# Fitting a helical minibinder to a thioesterase sheet

The face of a β-sheet offers a binder little to grip. At this site on a thioesterase domain-containing protein from Alphaproteobacteria, hydrophobic side chains lie among small polar groups and several arginines. The chemical problem for a 63-residue helical minibinder was to cover the greasy surface without leaving polar groups buried and unpaired.

Target sequence: MSSKQVDTSGFGAYAGPVLRNDEGAFIFEIADHHLNADERLHGGMMMTLASIVLGSVAKETAAEKAPGATVRPLSLNCDFVSAGEKGDTVEGRAEVTRATRTVLFISGELRVGTRMLMTATGVYAIKGPDET

Starting binder: SDSDSLLEIMRQIAQSFYGQADDPTKKETIYDVFEYFKDQLKSGTDKEELVKRLTSILNSLMS

The predicted pose of the binder on its target:
């Protein structure tokens, strides 16, 4: 129904748009400028998608715990499973697998339909609202 | 056992970073990250990978 753009900062806006739908999934359409020399989704862009997806969930989770809290990525690990094609719509999903007061562990996936493109895990430090 | 030896290595790594940390929040984070990887060791994850990931994450925290 309604979708909103995520990661609207400079690079994220330039690389995207990445949208988040009412079901919480991240949606990205592969266009010409996202392709590598073989006309498939560039692996670097796929890693950027994972960073946006997991990072957005991390930021959202931190803000829910304390308004104004931010996150700092400590680790992002990605496994390339299969290629994306021009015109594909990539669906990203992520979930927090463990959270403490100071750190988040997040797992995520990128898919086209039932086909897995990438799995990823991330670790994020939580910075309180007074630690700008 | 091999698991006990790896746990001790991971504990020594975490203790070293804990001693270097300059504030209580970093110390708390180091403990939480160590506990996460300790639990991963019990689940049968690739043991060499666990040590590498623990070290990398704690290095990032300290930088």
């Amino acid at each position: 129904m309604s979708s909103k753009q995520v990661d609207t900062s400079g690079f994220g806006a330039y690389a995207g748009p990445v949208l988040r739908n009412d079901e919480g999934a991240f949606i990205f359409e592969i266009a010409d400028h996202h392709l590598n020399a073989d006309e498939r989704l560039h692996g670097g862009m796929m890693m950027t998608l994972a960073s946006i997806v997991l990072g957005s969930v991390a930021k959202e989770t931190a803000a829910e715990k304390a308004p104004g809290a931010t996150v700092r990525p400590l680790s992002l690990n990605c496994d390339f499973v299969s290629a994306g094609e021009k015109g594909d719509t990539v669906e990203g999903r992520a979930e927090v697998t463990r959270a403490t007061r100071t750190v988040l562990f997040i797992s995520g996936e990128l898919r086209v339909g039932t086909r897995m493109l990438m799995t990823a895990t991330g670790v994020y430090a939580i910075k309180g609202p007074d630690e700008t | 056992s091999d698991s006990d030896s790896l746990l001790e290595i991971m504990r020594q790594i975490a203790q070293s970073f804990y001693g270097q940390a300059d504030d209580p929040t970093k110390k708390e984070t180091i403990y939480d990250v160590f506990e996460y990887f300790k639990d991963q060791l019990k689940s049968g994850t690739d043991k060499e990978e666990l040590v590498k990931r623990l070290t990398s994450i704690l290095n990032s925290l300290m930088s």

All structures and outcomes here were computed from predicted interfaces, not measured. Each variant was made by editing the incumbent, the best binder up to that point.

## 1. p.Ser60His and p.Leu61Val

With p.Ser60His and p.Leu61Val, at the end of binder helix 3, predicted binding was reduced. Both positions still lay against target Leu74, but His60 lacked serine's hydrogen bond to that residue's backbone. Binder residues 61 and 63 also lost their backbone hydrogen bonds to target Arg72. The helix end probably sat less snugly, though either edit could have been responsible.

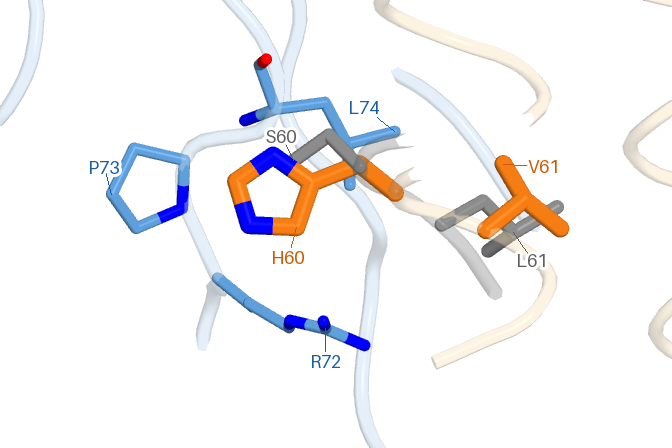
The p.Ser60His and p.Leu61Val edits, with old side chains in gray, new ones in orange, and target Arg72, Pro73 and Leu74 in blue. The close-ups each come from a single predicted structure, whose polar contacts are dashed; some don't hold up in repeat predictions, and the text doesn't count them.

## 2. p.Leu61Ile and p.Ser63Thr

Pairing p.Leu61Ile with p.Ser63Thr made the modelled interaction weaker. Ile61 still touched target Leu74 and the terminal Thr63 kept a side-chain hydrogen bond to target Arg72, but both lost their backbone bonds to that arginine. Binder Ser60 also let go of the target's Leu74 backbone. The β-branched replacements may have distorted the helix end.

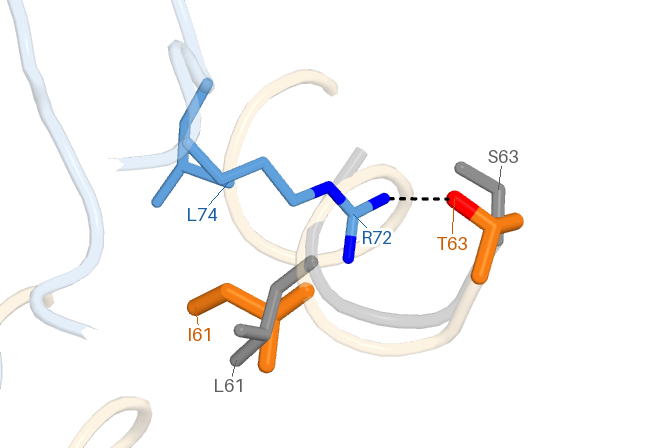
The p.Leu61Ile and p.Ser63Thr edits beside target Arg72 and Leu74.

## 3. p.Ile57Ser

The helix 3 edit p.Ile57Ser was expected to enhance affinity, and this variant became the incumbent. Isoleucine had rested on target Leu74, Ser75 and Val123, which serine only grazed. Binder Arg53 gained contact with target Asn77, while binder Ser63 lost its bonds to target Arg72. These contacts did not readily explain the gain, but a smaller, polar residue may have let the helix settle against a partly polar strand.

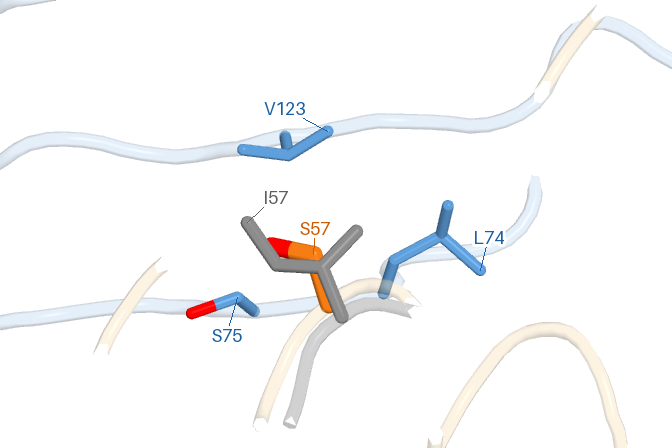
The p.Ile57Ser edit with target Leu74, Ser75 and Val123.

## 4. p.Arg53Lys and p.Leu61Ala

Predicted binding was greatly reduced by p.Arg53Lys with p.Leu61Ala. In the incumbent, Arg53 had touched target Asn77 and hydrogen-bonded to target Thr121, while Leu61 had covered target Leu74. The variant could not be placed reliably, so its contacts were unknown. Shortening both side chains may have loosened helix 3 at two points.

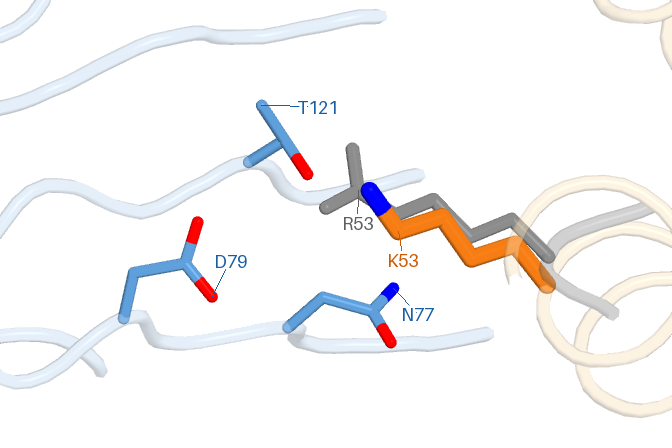
The p.Arg53Lys edit near target Asn77, Asp79 and Thr121.

## 5. p.Tyr36Asp

In helix 2, p.Tyr36Asp made the modelled interaction much weaker. Tyrosine had hydrogen-bonded to target Thr97 and lain against target Arg98 and Phe105. With aspartate, no dependable binding arrangement emerged. A short carboxylate apparently could not replace the ring's surface and reach, even with an arginine nearby.

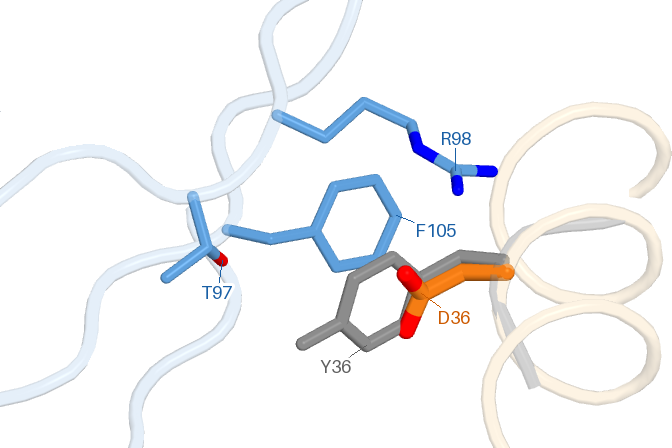
The p.Tyr36Asp variant laid onto the incumbent's pose, with target Thr97, Arg98 and Phe105.

## 6. p.Glu28Val and p.Arg53Ile

Together, p.Glu28Val and p.Arg53Ile were expected to hurt severely. Glu28, in helix 2, had formed a salt bridge with target Arg101 and touched target Thr102, and Arg53 had bonded to target Thr121. Neither aliphatic replacement could supply those polar interactions. That may be why the binder's placement became uncertain, although the two effects could not be separated.

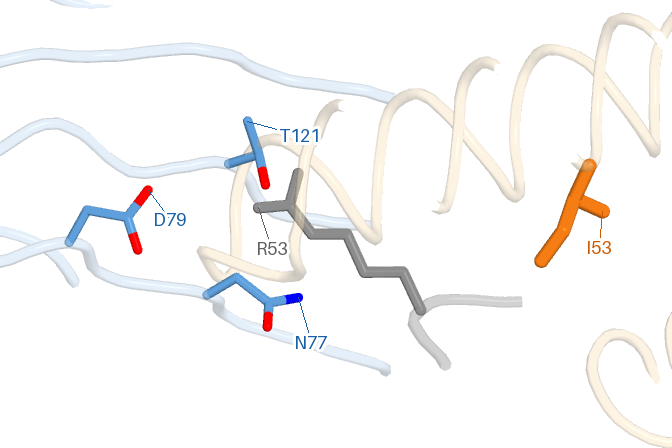
The p.Arg53Ile edit overlaid on the incumbent's pose, near target Asn77, Asp79 and Thr121.

## 7. p.Arg53Gln and p.Leu54His

With p.Arg53Gln and p.Leu54His, predicted binding was improved, and both edits joined p.Ile57Ser in the incumbent. Gln53 gave up arginine's contact with target Asn77, but sat against target Thr121 and hydrogen-bonded to its side chain, its backbone and target Ser75. His54, like the leucine before it, made no lasting target contact. Binder Thr25 and Phe37 gained packing against target Thr102 and Val123, respectively. Less favorably, binder Asp46 approached the like-charged target Asp79, and binder Asp39 lost packing against target Arg98.

An amide both donates and accepts hydrogen bonds, which plausibly suited this hydroxyl-rich patch. An indirect contribution from His54 could not be excluded.

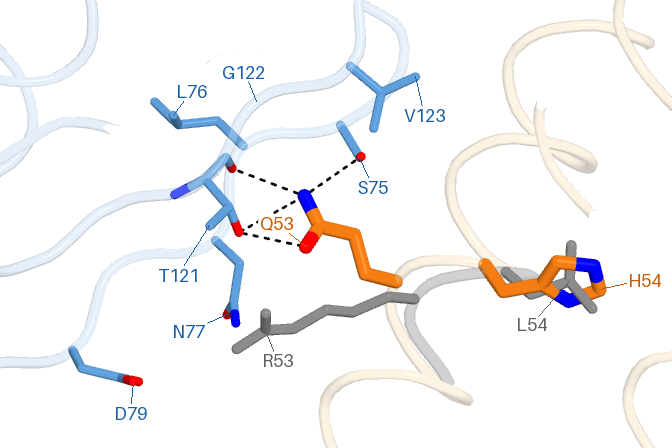
The p.Arg53Gln and p.Leu54His edits with target Ser75, Asn77, Thr121 and Val123.

## 8. p.Leu61Phe

The p.Leu61Phe edit left predicted binding essentially unchanged and was not carried forward. Phenylalanine preserved the contact with target Leu74 and the backbone bond to target Arg72. Binder Val33 picked up target Val103, while binder Thr25 slipped off target Thr102. There seemed to be room for a larger hydrophobe, but no reward for it.

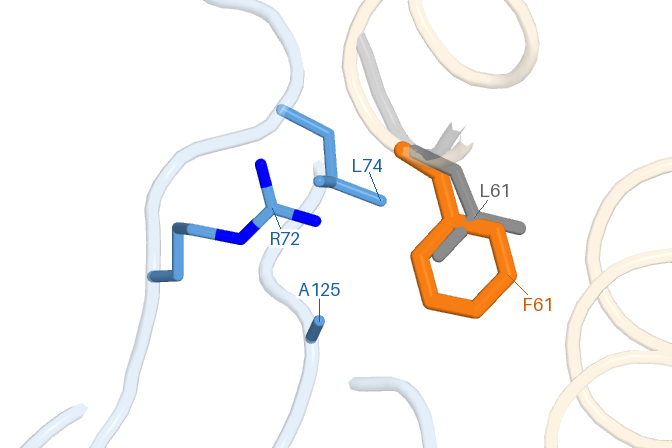
The p.Leu61Phe edit beside target Arg72, Leu74 and Ala125.

## 9. p.Thr25Asp

In helix 2, p.Thr25Asp was expected neither to help nor to hurt, so the incumbent stayed. Threonine's packing against target Thr102 gave way to a salt bridge with target Arg101, but the new carboxylate also lay close to target Glu131. Repulsion and lost packing may have cancelled the attraction.

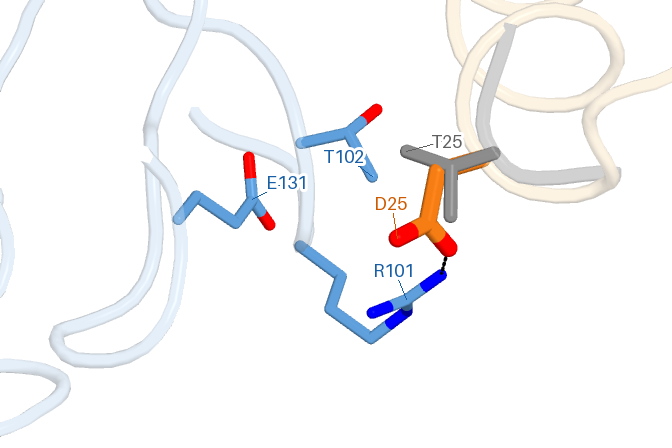
The p.Thr25Asp edit among target Arg101, Thr102 and Glu131.

## 10. p.Phe37Tyr and p.Gln53Ser

The modelled interaction got much weaker with p.Phe37Tyr and p.Gln53Ser. Phe37 had rested on target Val123, whereas Tyr37 only brushed it and target Phe105. Ser53 lost glutamine's bonds to target Ser75 and Thr121 and scarcely reached target Asn77. Binder Leu61 also lost its backbone bond to target Arg72. Serine was probably too short to bridge the strands, and the tyrosine hydroxyl may have fitted poorly on a nonpolar patch, but neither edit was tested alone.

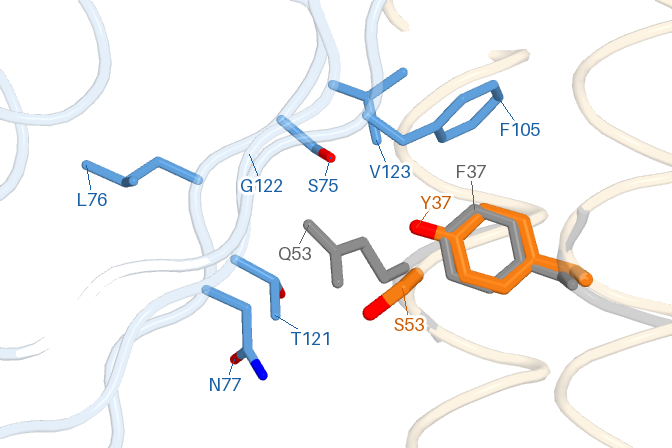
The p.Phe37Tyr and p.Gln53Ser edits with target Ser75, Asn77, Phe105, Thr121 and Val123.

## 11. p.Asp32Ala and p.Phe37Lys

Combining p.Asp32Ala and p.Phe37Lys in helix 2 was expected to reduce affinity sharply. Asp32 had touched and hydrogen-bonded to target Thr100, and Phe37 had covered target Val123. The variant gave no trustworthy complex. Removing a hydrogen-bond acceptor, putting a charge against hydrophobic surface, or both could account for this.

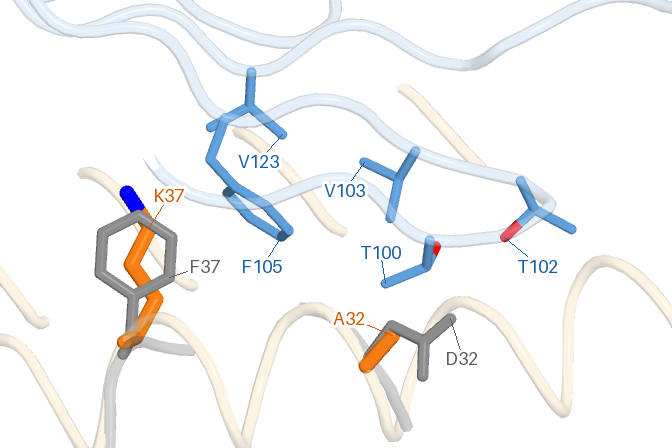
The p.Asp32Ala and p.Phe37Lys edits laid onto the incumbent's pose, with target Thr100, Phe105 and Val123.

## 12. p.Leu61Glu

On its own, p.Leu61Glu greatly reduced predicted binding. Leucine had lain against target Leu74 with its backbone bonded to target Arg72, whereas the glutamate variant found no convincing position. Since phenylalanine had been tolerated, this spot appeared to need nonpolar surface more than a charge complementary to the arginine.

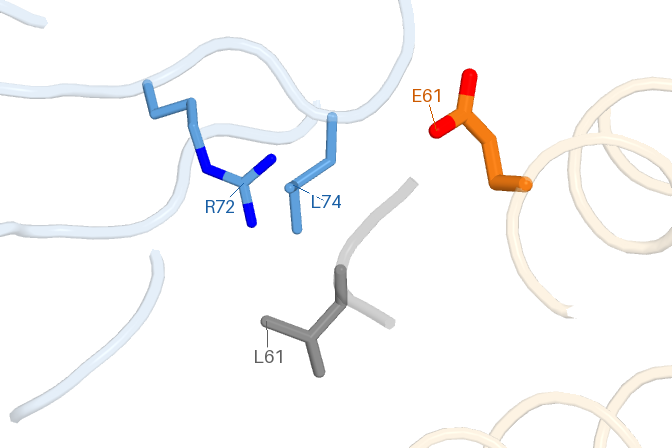
The p.Leu61Glu variant overlaid on the incumbent's pose, beside target Arg72 and Leu74.

## 13. p.Glu35Asp and p.Ser56Gly

After p.Glu35Asp and p.Ser56Gly, the modelled interaction was about as strong as before, and neither edit was kept. In helix 2, Asp35 formed a salt bridge with target Arg98, which glutamate had hardly reached. In helix 3, Ser56 had skimmed target Leu74 and Ser75, and glycine skimmed only Leu74. The bridge may have added little, or glycine's low helix propensity may have offset it.

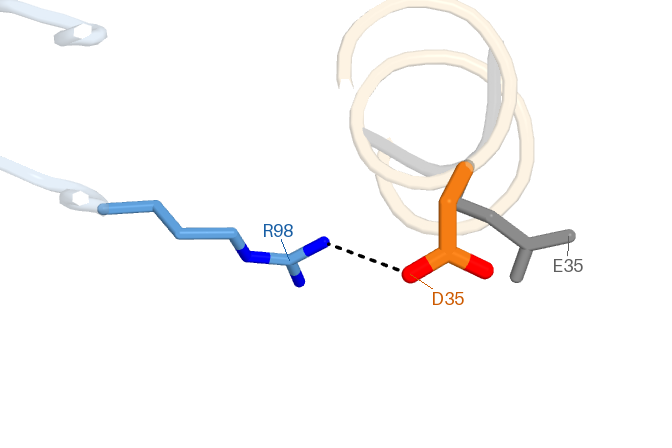
The p.Glu35Asp edit next to target Arg98.

## 14. p.Asp39Phe

The helix 2 edit p.Asp39Phe was expected to hurt. Aspartate's salt bridge with target Arg98 disappeared, and the ring found no stable partner. Binder Asp46 was no longer close to target Asp79, but any relief from repulsion apparently did not make up for the lost bridge.

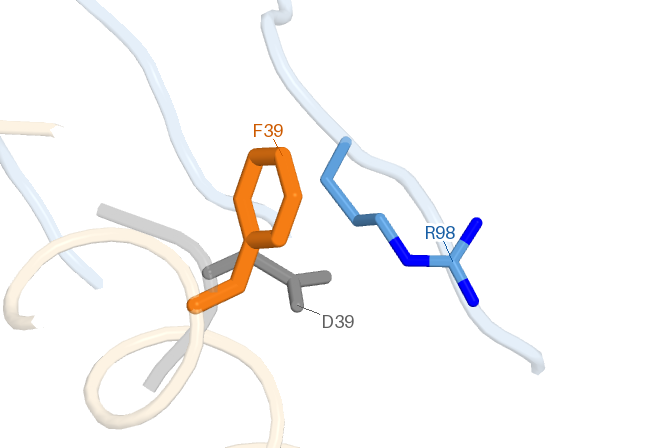
The p.Asp39Phe edit with target Arg98.

## 15. p.Glu49Asn and p.Ser56Asp

Predicted binding was effectively unchanged by p.Glu49Asn with p.Ser56Asp, and the incumbent was retained. Both helix 3 positions had been marginal and remained so, with Asn49 grazing target Asn77 and Asp79, and Asp56 grazing target Leu74. Binder Leu61 lost its backbone bond to target Arg72, suggesting that this bond alone was not decisive.

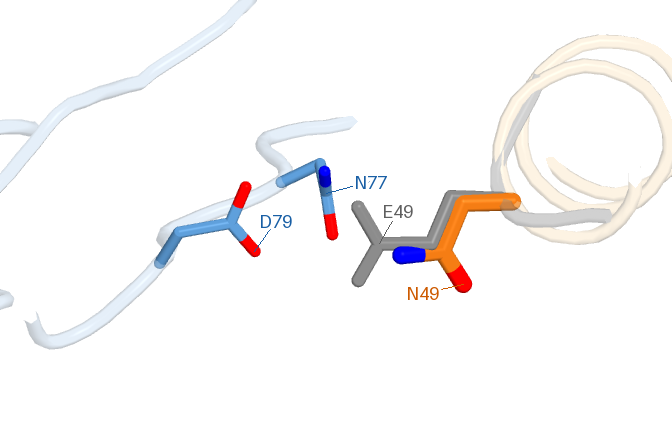
The p.Glu49Asn edit near target Asn77 and Asp79.

## 16. p.Tyr36Trp

With p.Tyr36Trp, the modelled interaction became far weaker. Tryptophan still lay against target Arg98 and Phe105 but lacked tyrosine's hydrogen bond to target Thr97. Along helix 2, binder Thr25 and Val33 lost their packing against target Thr102 and Phe105, and binder Asp39 lost its salt bridge. The bulkier ring probably displaced the helix.

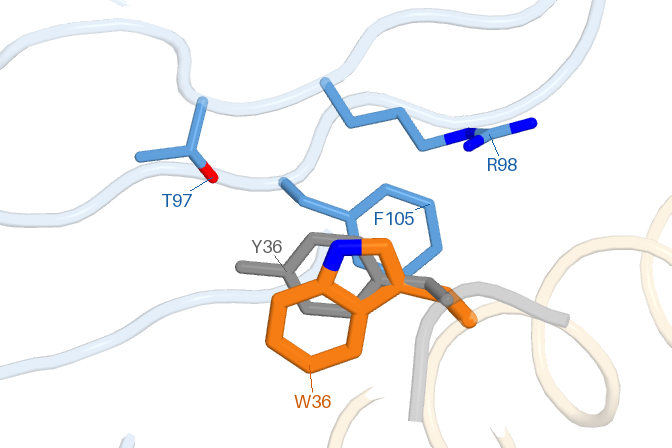
The p.Tyr36Trp edit beside target Thr97, Arg98 and Phe105.

## What the target wants from a binder

The best design was variant 7, carrying p.Arg53Gln, p.Leu54His and p.Ile57Ser. Its predicted binding was greatly improved over the start, and its interface was modelled with confidence.

Final binder: SDSDSLLEIMRQIAQSFYGQADDPTKKETIYDVFEYFKDQLKSGTDKEELVKQHTSSLNSLMS

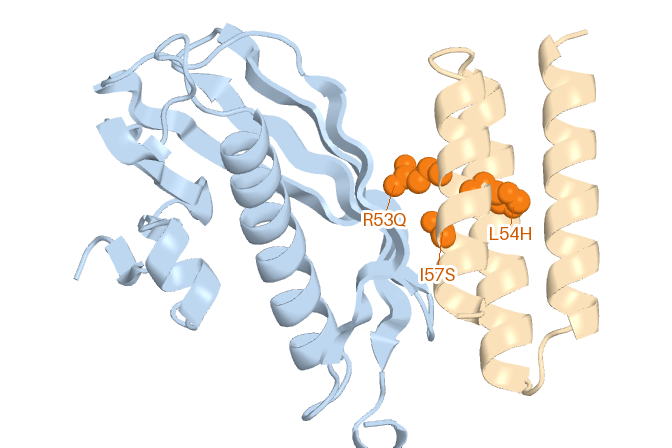
The final complex, with the target in pale blue, the binder in pale orange, and side chains that differ from the start as orange spheres.

On binder helix 2, the predictions favored tyrosine at 36, its ring against target Arg98 and Phe105 and its hydroxyl bonded to target Thr97. Nonpolar Val33 and Phe37 covered target Phe105 and Val123. Around them, acidic Glu28, Asp32 and Asp39 engaged target Arg101, Thr100 and Arg98, respectively, though only Asp39 was tested alone.

On helix 3, they favored a small polar residue at 57, where serine ultimately bonded to target Ser75 and touched target Val123. Glutamine at 53, introduced alongside His54, linked target Ser75 and Thr121. At the helix end, Ser60 bonded to the backbone of target Leu74, and leucine or phenylalanine at 61 covered that residue.

The predictions argued against aspartate or tryptophan at binder position 36, glutamate at 61 and phenylalanine at 39. Paired edits cautioned, less directly, against small or β-branched residues at 61, more polar ones at 37, and lysine, isoleucine or serine at 53. Variants with extra salt bridges from positions 25 or 35 brought no predicted gain.